Interviewer: The target is a metal-dependent transcriptional regulator from Natrialbaceae, or possibly one domain of it: MTDASQYLLVCYLAAEDGAESVSPGYVADELDRSPAVATETLQRLAEEGYLTYEPYDGATLTASGRETAAELYESYAVLATFFRDILELEDPEREAMALAGSVSTLVTERVADTLLETEDADSVDVPARQSTTENR

The starting nanobody is: QVQLQESGGGLVQPGGSLRLSCAASGSDWLALGTGWYRQDPGKGRELVALIRLSGRLKYAGSVKGRFTISRDNAKNTVYLEMSSLKPEDTAVYYCNAFMVDKDLNLASFWGQGTQVTVSS

The two are predicted to dock like this:
Amino acid sequence: MTDASQYLLVCYLAAEDGAESVSPGYVADELDRSPAVATETLQRLAEEGYLTYEPYDGATLTASGRETAAELYESYAVLATFFRDILELEDPEREAMALAGSVSTLVTERVADTLLETEDADSVDVPARQSTTENR
Amino acid sequence: QVQLQESGGGLVQPGGSLRLSCAASGSDWLALGTGWYRQDPGKGRELVALIRLSGRLKYAGSVKGRFTISRDNAKNTVYLEMSSLKPEDTAVYYCNAFMVDKDLNLASFWGQGTQVTVSS
Repeated sequence: MTDASQYLLVCYLAAEDGAESVSPGYVADELDRSPAVATETLQRLAEEGYLTYEPYDGATLTASGRETAAELYESYAVLATFFRDILELEDPEREAMALAGSVSTLVTERVADTLLETEDADSVDVPARQSTTENR
Repeated sequence: QVQLQESGGGLVQPGGSLRLSCAASGSDWLALGTGWYRQDPGKGRELVALIRLSGRLKYAGSVKGRFTISRDNAKNTVYLEMSSLKPEDTAVYYCNAFMVDKDLNLASFWGQGTQVTVSS
């Protein structure tokens, strides 16, 4: 249920790092799950059409799975960055992964707006902007 | 590696119209905001229009009602429709995208700039 989003997101992040597929062991380690639970979840997601799963080759996102995971990634990236830069949490990626699929689009978008405005303010407020050259 | 390519600048008479385009390529970065800035000689860059990840828009007061920013996600392109152009709109227009990558690095990317000149 909520675990499904985390599994898709792990597969997506691994693919963005160049992985052709992911093993149940890799996913279990990333999500602190047993290998048996990871295998069962990957098989269910494969039956639902989000990925292909082969015992020896691992899991690979389908086009449908990638589209879904990309939406999860938007929320994940925004939240993890907010946790890191604004809340200064020790493990922002773990916190964002725990919320995968549980945060509304509206909340994600407002957090993204906050990040954008905070970074602009920091850039603009760099000393000597008003009376010196563009560089710092 | 994000590359932003601007197009659509040029010379136009007062009251005329132009459409600027900013095409993004070569990246799996997530854009939190993409916008247009303009720069007069000897001054810093000023925000003209911004479109956020949410689709919410922001305009400089001097262009509100005359300029429209929009996005075509299928083409990874952001547009600035400029109408009722005034000589004061003469500037180099830059596309900017504020983005996050898969490793959660934040960065701004800028296009090369496109000249807009409004004169008779």

Designer: Every structure and binding outcome here is a computed prediction, not a measurement.

Interviewer: Numbering sequentially along each chain, take the binder's Leu30 to Asn, in CDR1. Stronger binder, weaker binder or no change?

Designer: A weaker binder, by prediction. Leu30 rests against the target's Glu74, and with Asn the complex has no reliable placement. The shorter, polar side chain may be unable to replace that contact. The starting design remains the baseline.

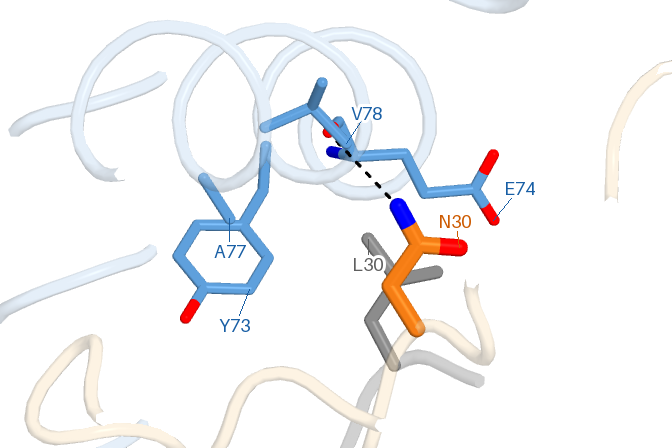
Leu30 to Asn near the target's Tyr73, Glu74, Ala77 and Val78, with the old side chain gray, the new one orange and target residues blue. Here and below, any dashes link polar atoms that lie close in one sampled model; the text goes by what most predictions agree on, which may be fewer bonds.

Interviewer: How does Met99 to Arg, in CDR3, compare with the baseline?

Designer: It is predicted to underperform, and is dropped. Met99 has no consistent contact with the target, yet the mutant cannot be docked with confidence. The contacts don't explain this, though Met99 might help shape the loop.

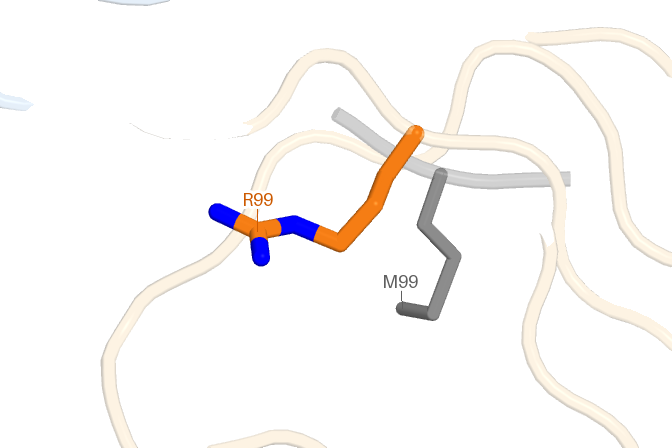
Met99 to Arg, with no target residue near enough to draw.

Interviewer: Does Leu106 to Asn, also in CDR3, enhance binding?

Designer: No, predicted binding is diminished. Leu106 lies against the target's Thr81, while the Asn mutant finds no convincing binding mode. An amide is probably a poor substitute for a nonpolar side chain against that helix. Leu stays.

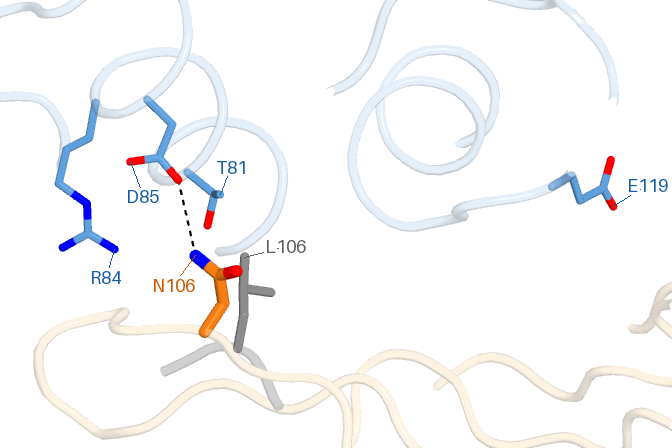
Leu106 to Asn, beside the target's Thr81, Arg84, Asp85 and Glu119.

Interviewer: Where does Arg56 to Trp fall: stronger, weaker or unchanged?

Designer: About unchanged in the prediction, so the baseline stands. In CDR2, Arg56 forms a salt bridge with the target's Asp113 but also sits near its positively charged Arg110. Trp makes no lasting contact. The binder also loses contacts from Leu50 to the target's Leu116 and from Arg52 to its Asp113, plus Asp101's backbone hydrogen bond to the target's Tyr73. Relief from repulsion may offset the losses.

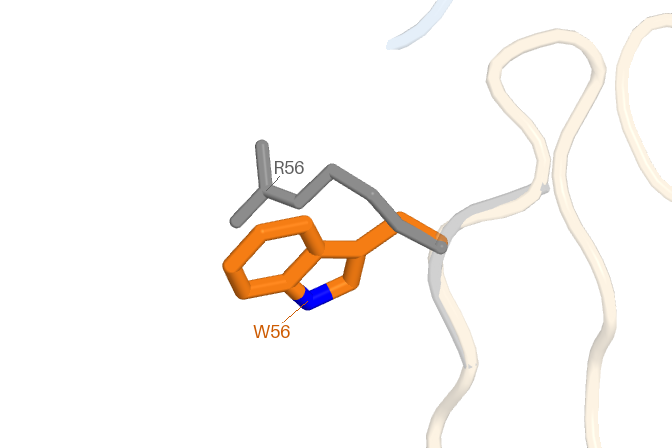
Arg56 to Trp, with the old binder overlaid on the new pose and no target residue within drawing range.

Interviewer: And how does Arg56 to Ile measure up?

Designer: It probably falls short of the baseline, with no dependable pose predicted. Ile cannot form the salt bridge to the target's Asp113, but neither can Trp, so the contacts leave the difference unexplained. Arg56 is kept.

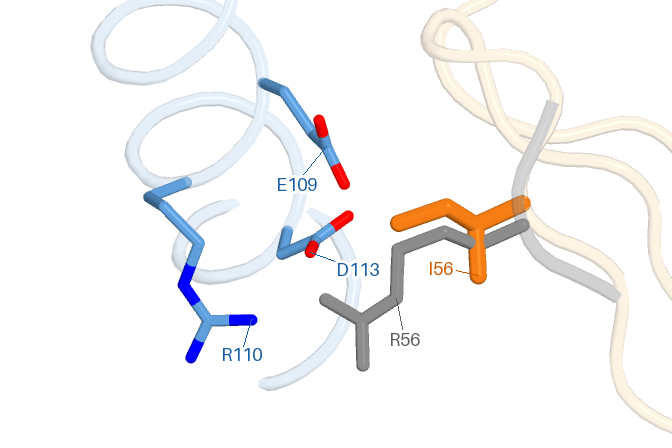
Arg56 to Ile, near the target's Glu109, Arg110 and Asp113.

Interviewer: Is binding enhanced by Asn105 to Arg, in CDR3?

Designer: Yes, in the prediction, and this mutant becomes the baseline. Both side chains only graze the target's Arg84, but the binder shifts. Its Asp103 gains a backbone hydrogen bond to that arginine, and its Leu104 gains one to the target's Thr81. Meanwhile, the binder's Arg52 loses a salt bridge to the target's Glu117, Asp101 loses its bond to the target's Tyr73, and Leu104 leaves the target's Ala80. The benefit may come from reseating the loop.

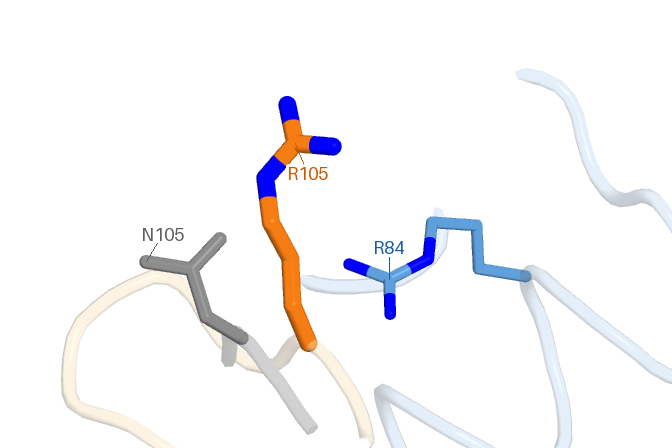
Asn105 to Arg, next to the target's Arg84.

Interviewer: Which way does the pair Lys58 to Asn and Leu104 to Phe go?

Designer: Toward stronger predicted binding, and both join the baseline. Position 58, in CDR2, has no stable contact either way. In CDR3, Leu104 touches the target's Tyr76, Ala77 and Glu93. Phe keeps these and adds Tyr73 and Ala80, retaining the backbone hydrogen bond to Thr81 but not the one to Arg84. The binder's Val100 also reaches the target's Thr81. A broad ring plausibly suits this patch of tyrosines and small alanines, but neither mutation is tested alone, so neither can take the credit.

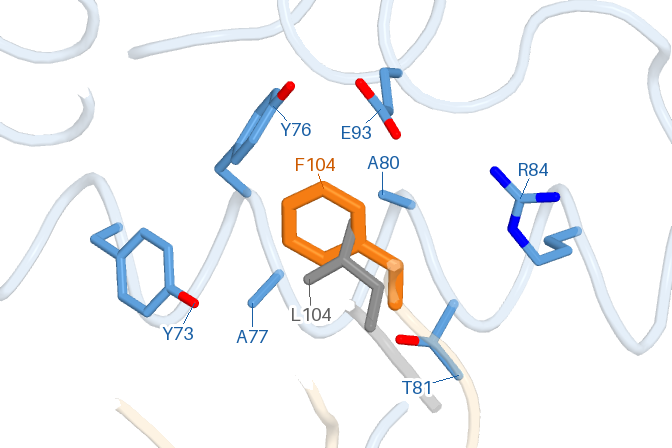
Leu104 to Phe, among the target's Tyr73, Tyr76, Ala77, Ala80, Thr81, Arg84 and Glu93.

Interviewer: How does Phe98 to Ile fare against the baseline?

Designer: It is expected to outperform it, and is carried forward. Either side chain at this CDR3 position meets the target's Leu116 and Glu119. The pose adjusts, and the binder's Val100 comes away from the target's Thr81. A smaller, branched hydrophobe may fit more comfortably, though the contacts show no obvious gain.

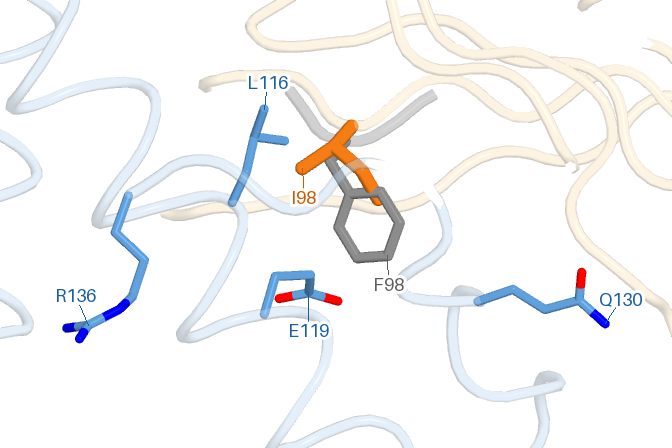
Phe98 to Ile, with the target's Leu116, Glu119, Gln130 and Arg136.

Interviewer: Does Arg105 to Gln improve binding?

Designer: No, modelled binding drops, so Arg stays. In the current baseline, Arg105 leans on the target's Arg84 despite their shared charge. Gln keeps that contact without the repulsion, and the shifted pose adds contacts from the binder's Arg52 and Val100 to the target's Asp113 and Thr81, respectively. None of that explains the decline, but it shows that removing a nearby like charge need not help.

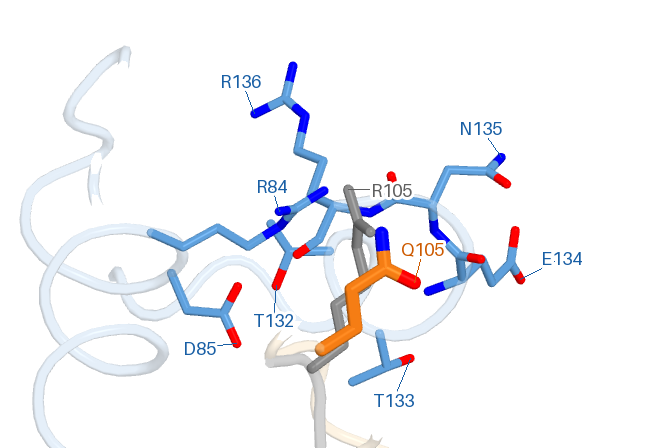
Arg105 to Gln, near the target's Arg84, Asp85 and residues Thr132 through Arg136.

Interviewer: Take Arg52 to Asn with Leu53 to Tyr, both in CDR2. Stronger, weaker or the same?

Designer: Weaker, as predicted, and neither is kept. Arg52 pairs with the target's Asp113 and lies against its Leu116, whereas Asn merely brushes Asp113. Tyr53 presses on the target's Glu74, Val78 and Ala112, which Leu only skims. As the binder moves, its Tyr37 hydrogen bonds to the target's Asp120, while its Ser54 and Arg56 make a hydrogen bond and a salt bridge, respectively, to the target's Glu109. Losing Arg52 may outweigh all this, but the pair doesn't separate the effects.

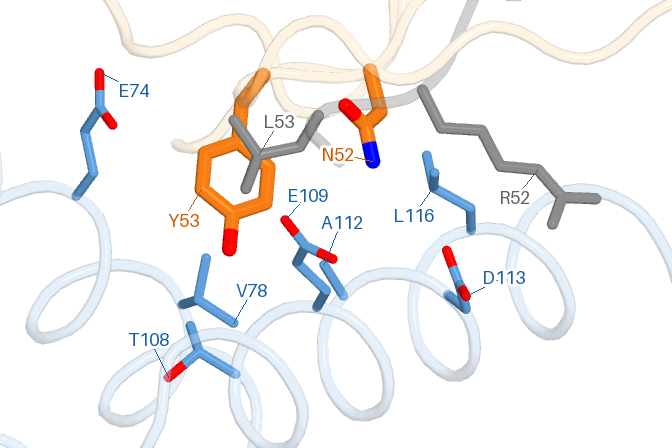
Arg52 to Asn and Leu53 to Tyr, facing the target's Glu74, Val78, Glu109, Ala112, Asp113 and Leu116.

Interviewer: How does Leu30 to Gln compare?

Designer: It probably matches the baseline in predicted binding, and is not adopted. The binder takes a different pose, trading Leu's contact with the target's Glu74 for Gln nestling against its Tyr73 and hydrogen bonding to it. So a polar residue can be tolerated here. Gln's extra length over Asn may matter, though the two are tried on different baselines.

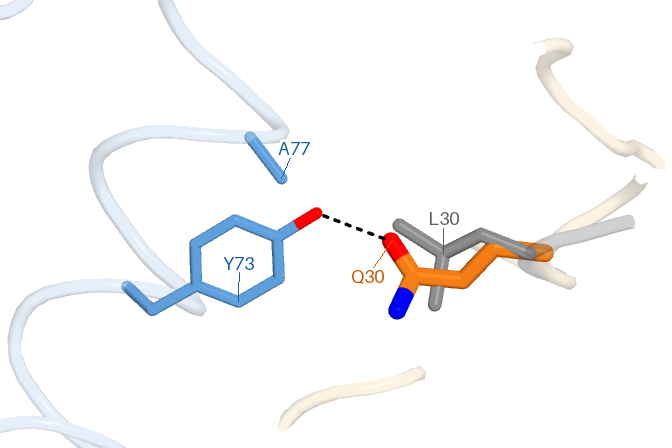
Leu30 to Gln by the target's Tyr73 and Ala77, with the old binder overlaid on the new pose.

Interviewer: Is binding enhanced by Gly33 to Ile together with Arg56 to Tyr?

Designer: No, it is greatly diminished in the prediction, and both are discarded. In CDR1, Ile33 sits against the target's Leu116, which Gly hardly reaches. Arg56 has no regular partner in this baseline, while Tyr finds the target's Arg136. The pose moves, and the binder's Leu32 and Ile98 lose the target's Leu115 and Glu119, respectively. Bulk at position 33 might push the binder off that helix, but Tyr56 could also be responsible.

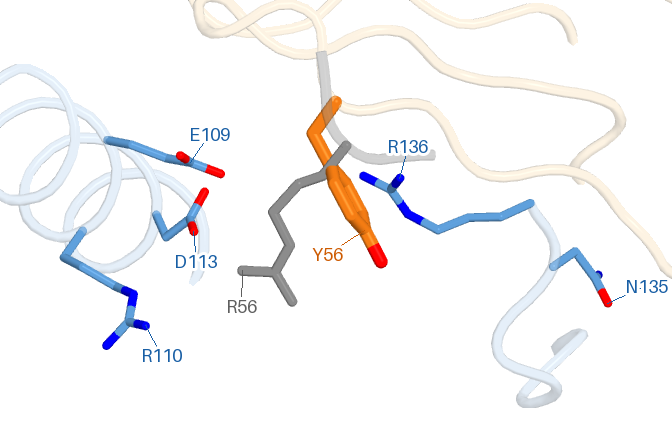
Arg56 to Tyr, with the target's Glu109, Arg110, Asp113, Asn135 and Arg136.

Interviewer: Where would you place Arg105 to Ser plus Leu106 to Gly?

Designer: As a much weaker binder by prediction, so the baseline holds. Ser gives up the target's Arg84 and only grazes its Thr81 and Asp85. Leu106 now spans the target's Thr81, Leu115 and Glu119, and Gly replaces all that with a backbone hydrogen bond to Asp85. The binder shifts, and its Val100 regains the target's Thr81. Lost packing and a floppier loop are plausible causes, consistent with the earlier single mutants at both positions.

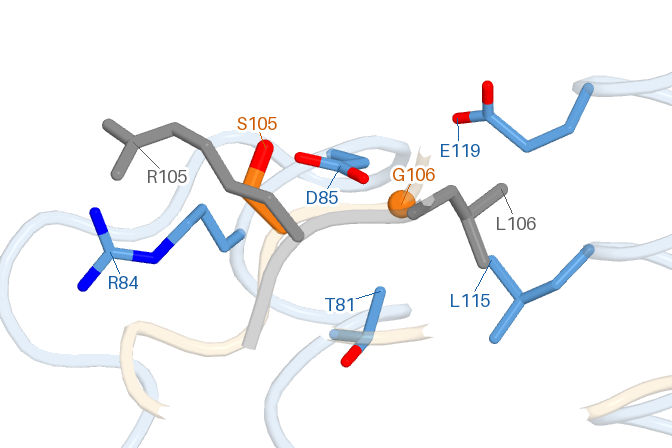
Arg105 to Ser and Leu106 to Gly, near the target's Thr81, Arg84, Asp85, Leu115 and Glu119.

Interviewer: How does Arg52 to Glu stand against the baseline?

Designer: It is predicted to underperform by a wide margin, with no trustworthy pose, so Arg52 stays. Arg provides the salt bridge to the target's Asp113 and contact with its Leu116. Glu would bring a negative charge to an acidic helix, probably turning attraction into repulsion. This fits the decline of the mutant carrying Asn52, which also lacks the bridge.

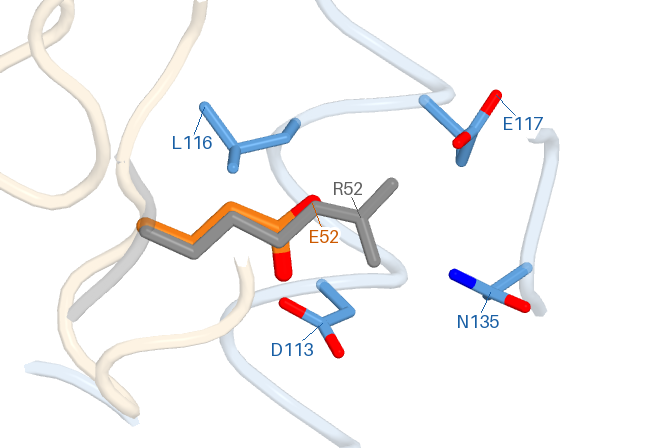
Arg52 to Glu, overlaid on the earlier design's pose, near the target's Asp113, Leu116, Glu117 and Asn135.

Interviewer: Do Tyr59 to Phe and Ser108 to Leu together enhance binding?

Designer: No, computed binding is diminished, and neither is retained. Position 59, in CDR2, has no persistent contact before or after. In CDR3, Leu108 reaches the target's Arg129, where Ser had no steady partner. The binder slides: its Leu30 moves from the target's Glu74 to Tyr73, and its Leu32 from the target's Leu115 to Tyr73 and Ala77. Its Arg52 also loses the salt bridge to the target's Asp113. That disruption may cost more than the new contacts return, whichever mutation causes it.

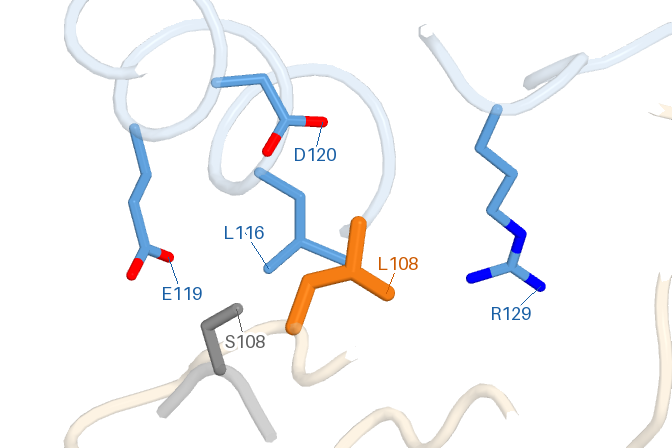
Ser108 to Leu, near the target's Leu116, Glu119, Asp120 and Arg129.

Interviewer: Which design comes out best overall?

Designer: The one carrying Lys58 to Asn, Phe98 to Ile, Leu104 to Phe and Asn105 to Arg. It is predicted to bind far better than the start, with moderate confidence in its interface: QVQLQESGGGLVQPGGSLRLSCAASGSDWLALGTGWYRQDPGKGRELVALIRLSGRLNYAGSVKGRFTISRDNAKNTVYLEMSSLKPEDTAVYYCNAIMVDKDFRLASFWGQGTQVTVSS

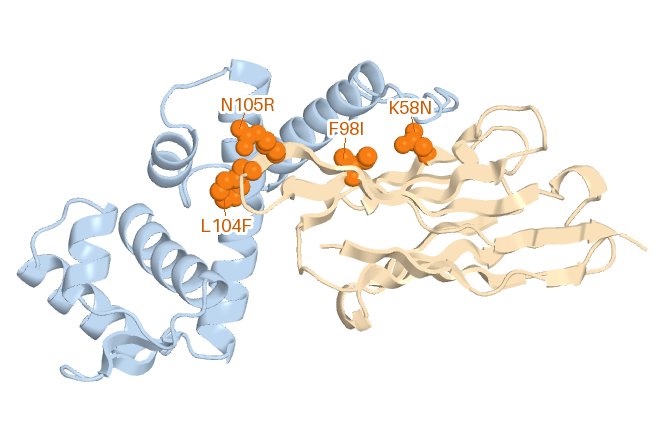
The final complex, with the target pale blue, the binder pale orange and side chains that differ from the start as orange spheres.

Interviewer: What does this target want from a binder?

Designer: The predictions favor nonpolar packing across its helices, with a well-placed positive charge. In CDR3, that means Phe104 on the patch around the target's Tyr73, Tyr76, Ala77 and Ala80, although Phe arrives alongside Asn58. It also means Leu106 across the target's Thr81, Leu115 and Glu119, and Ile rather than Phe at 98 against its Leu116 and Glu119. Arg is preferred at 105, and the binder's Asp103 and Phe104 make backbone hydrogen bonds to the target's Arg84 and Thr81, respectively.

In CDR2, the predictions favor Arg52 opposite the target's Asp113, with Ser54 against its Glu109. The binder's Leu30 and Leu32 cover the target's Glu74 and Leu115, and framework residues Arg45 and Trp110 rest on its Pro127.

They disfavor an acid at binder position 52, Asn at 30 or 106, Ile at 56, Arg at 99, and trimming 105 and 106 together. They also discourage added bulk that comes with the loss of established contacts.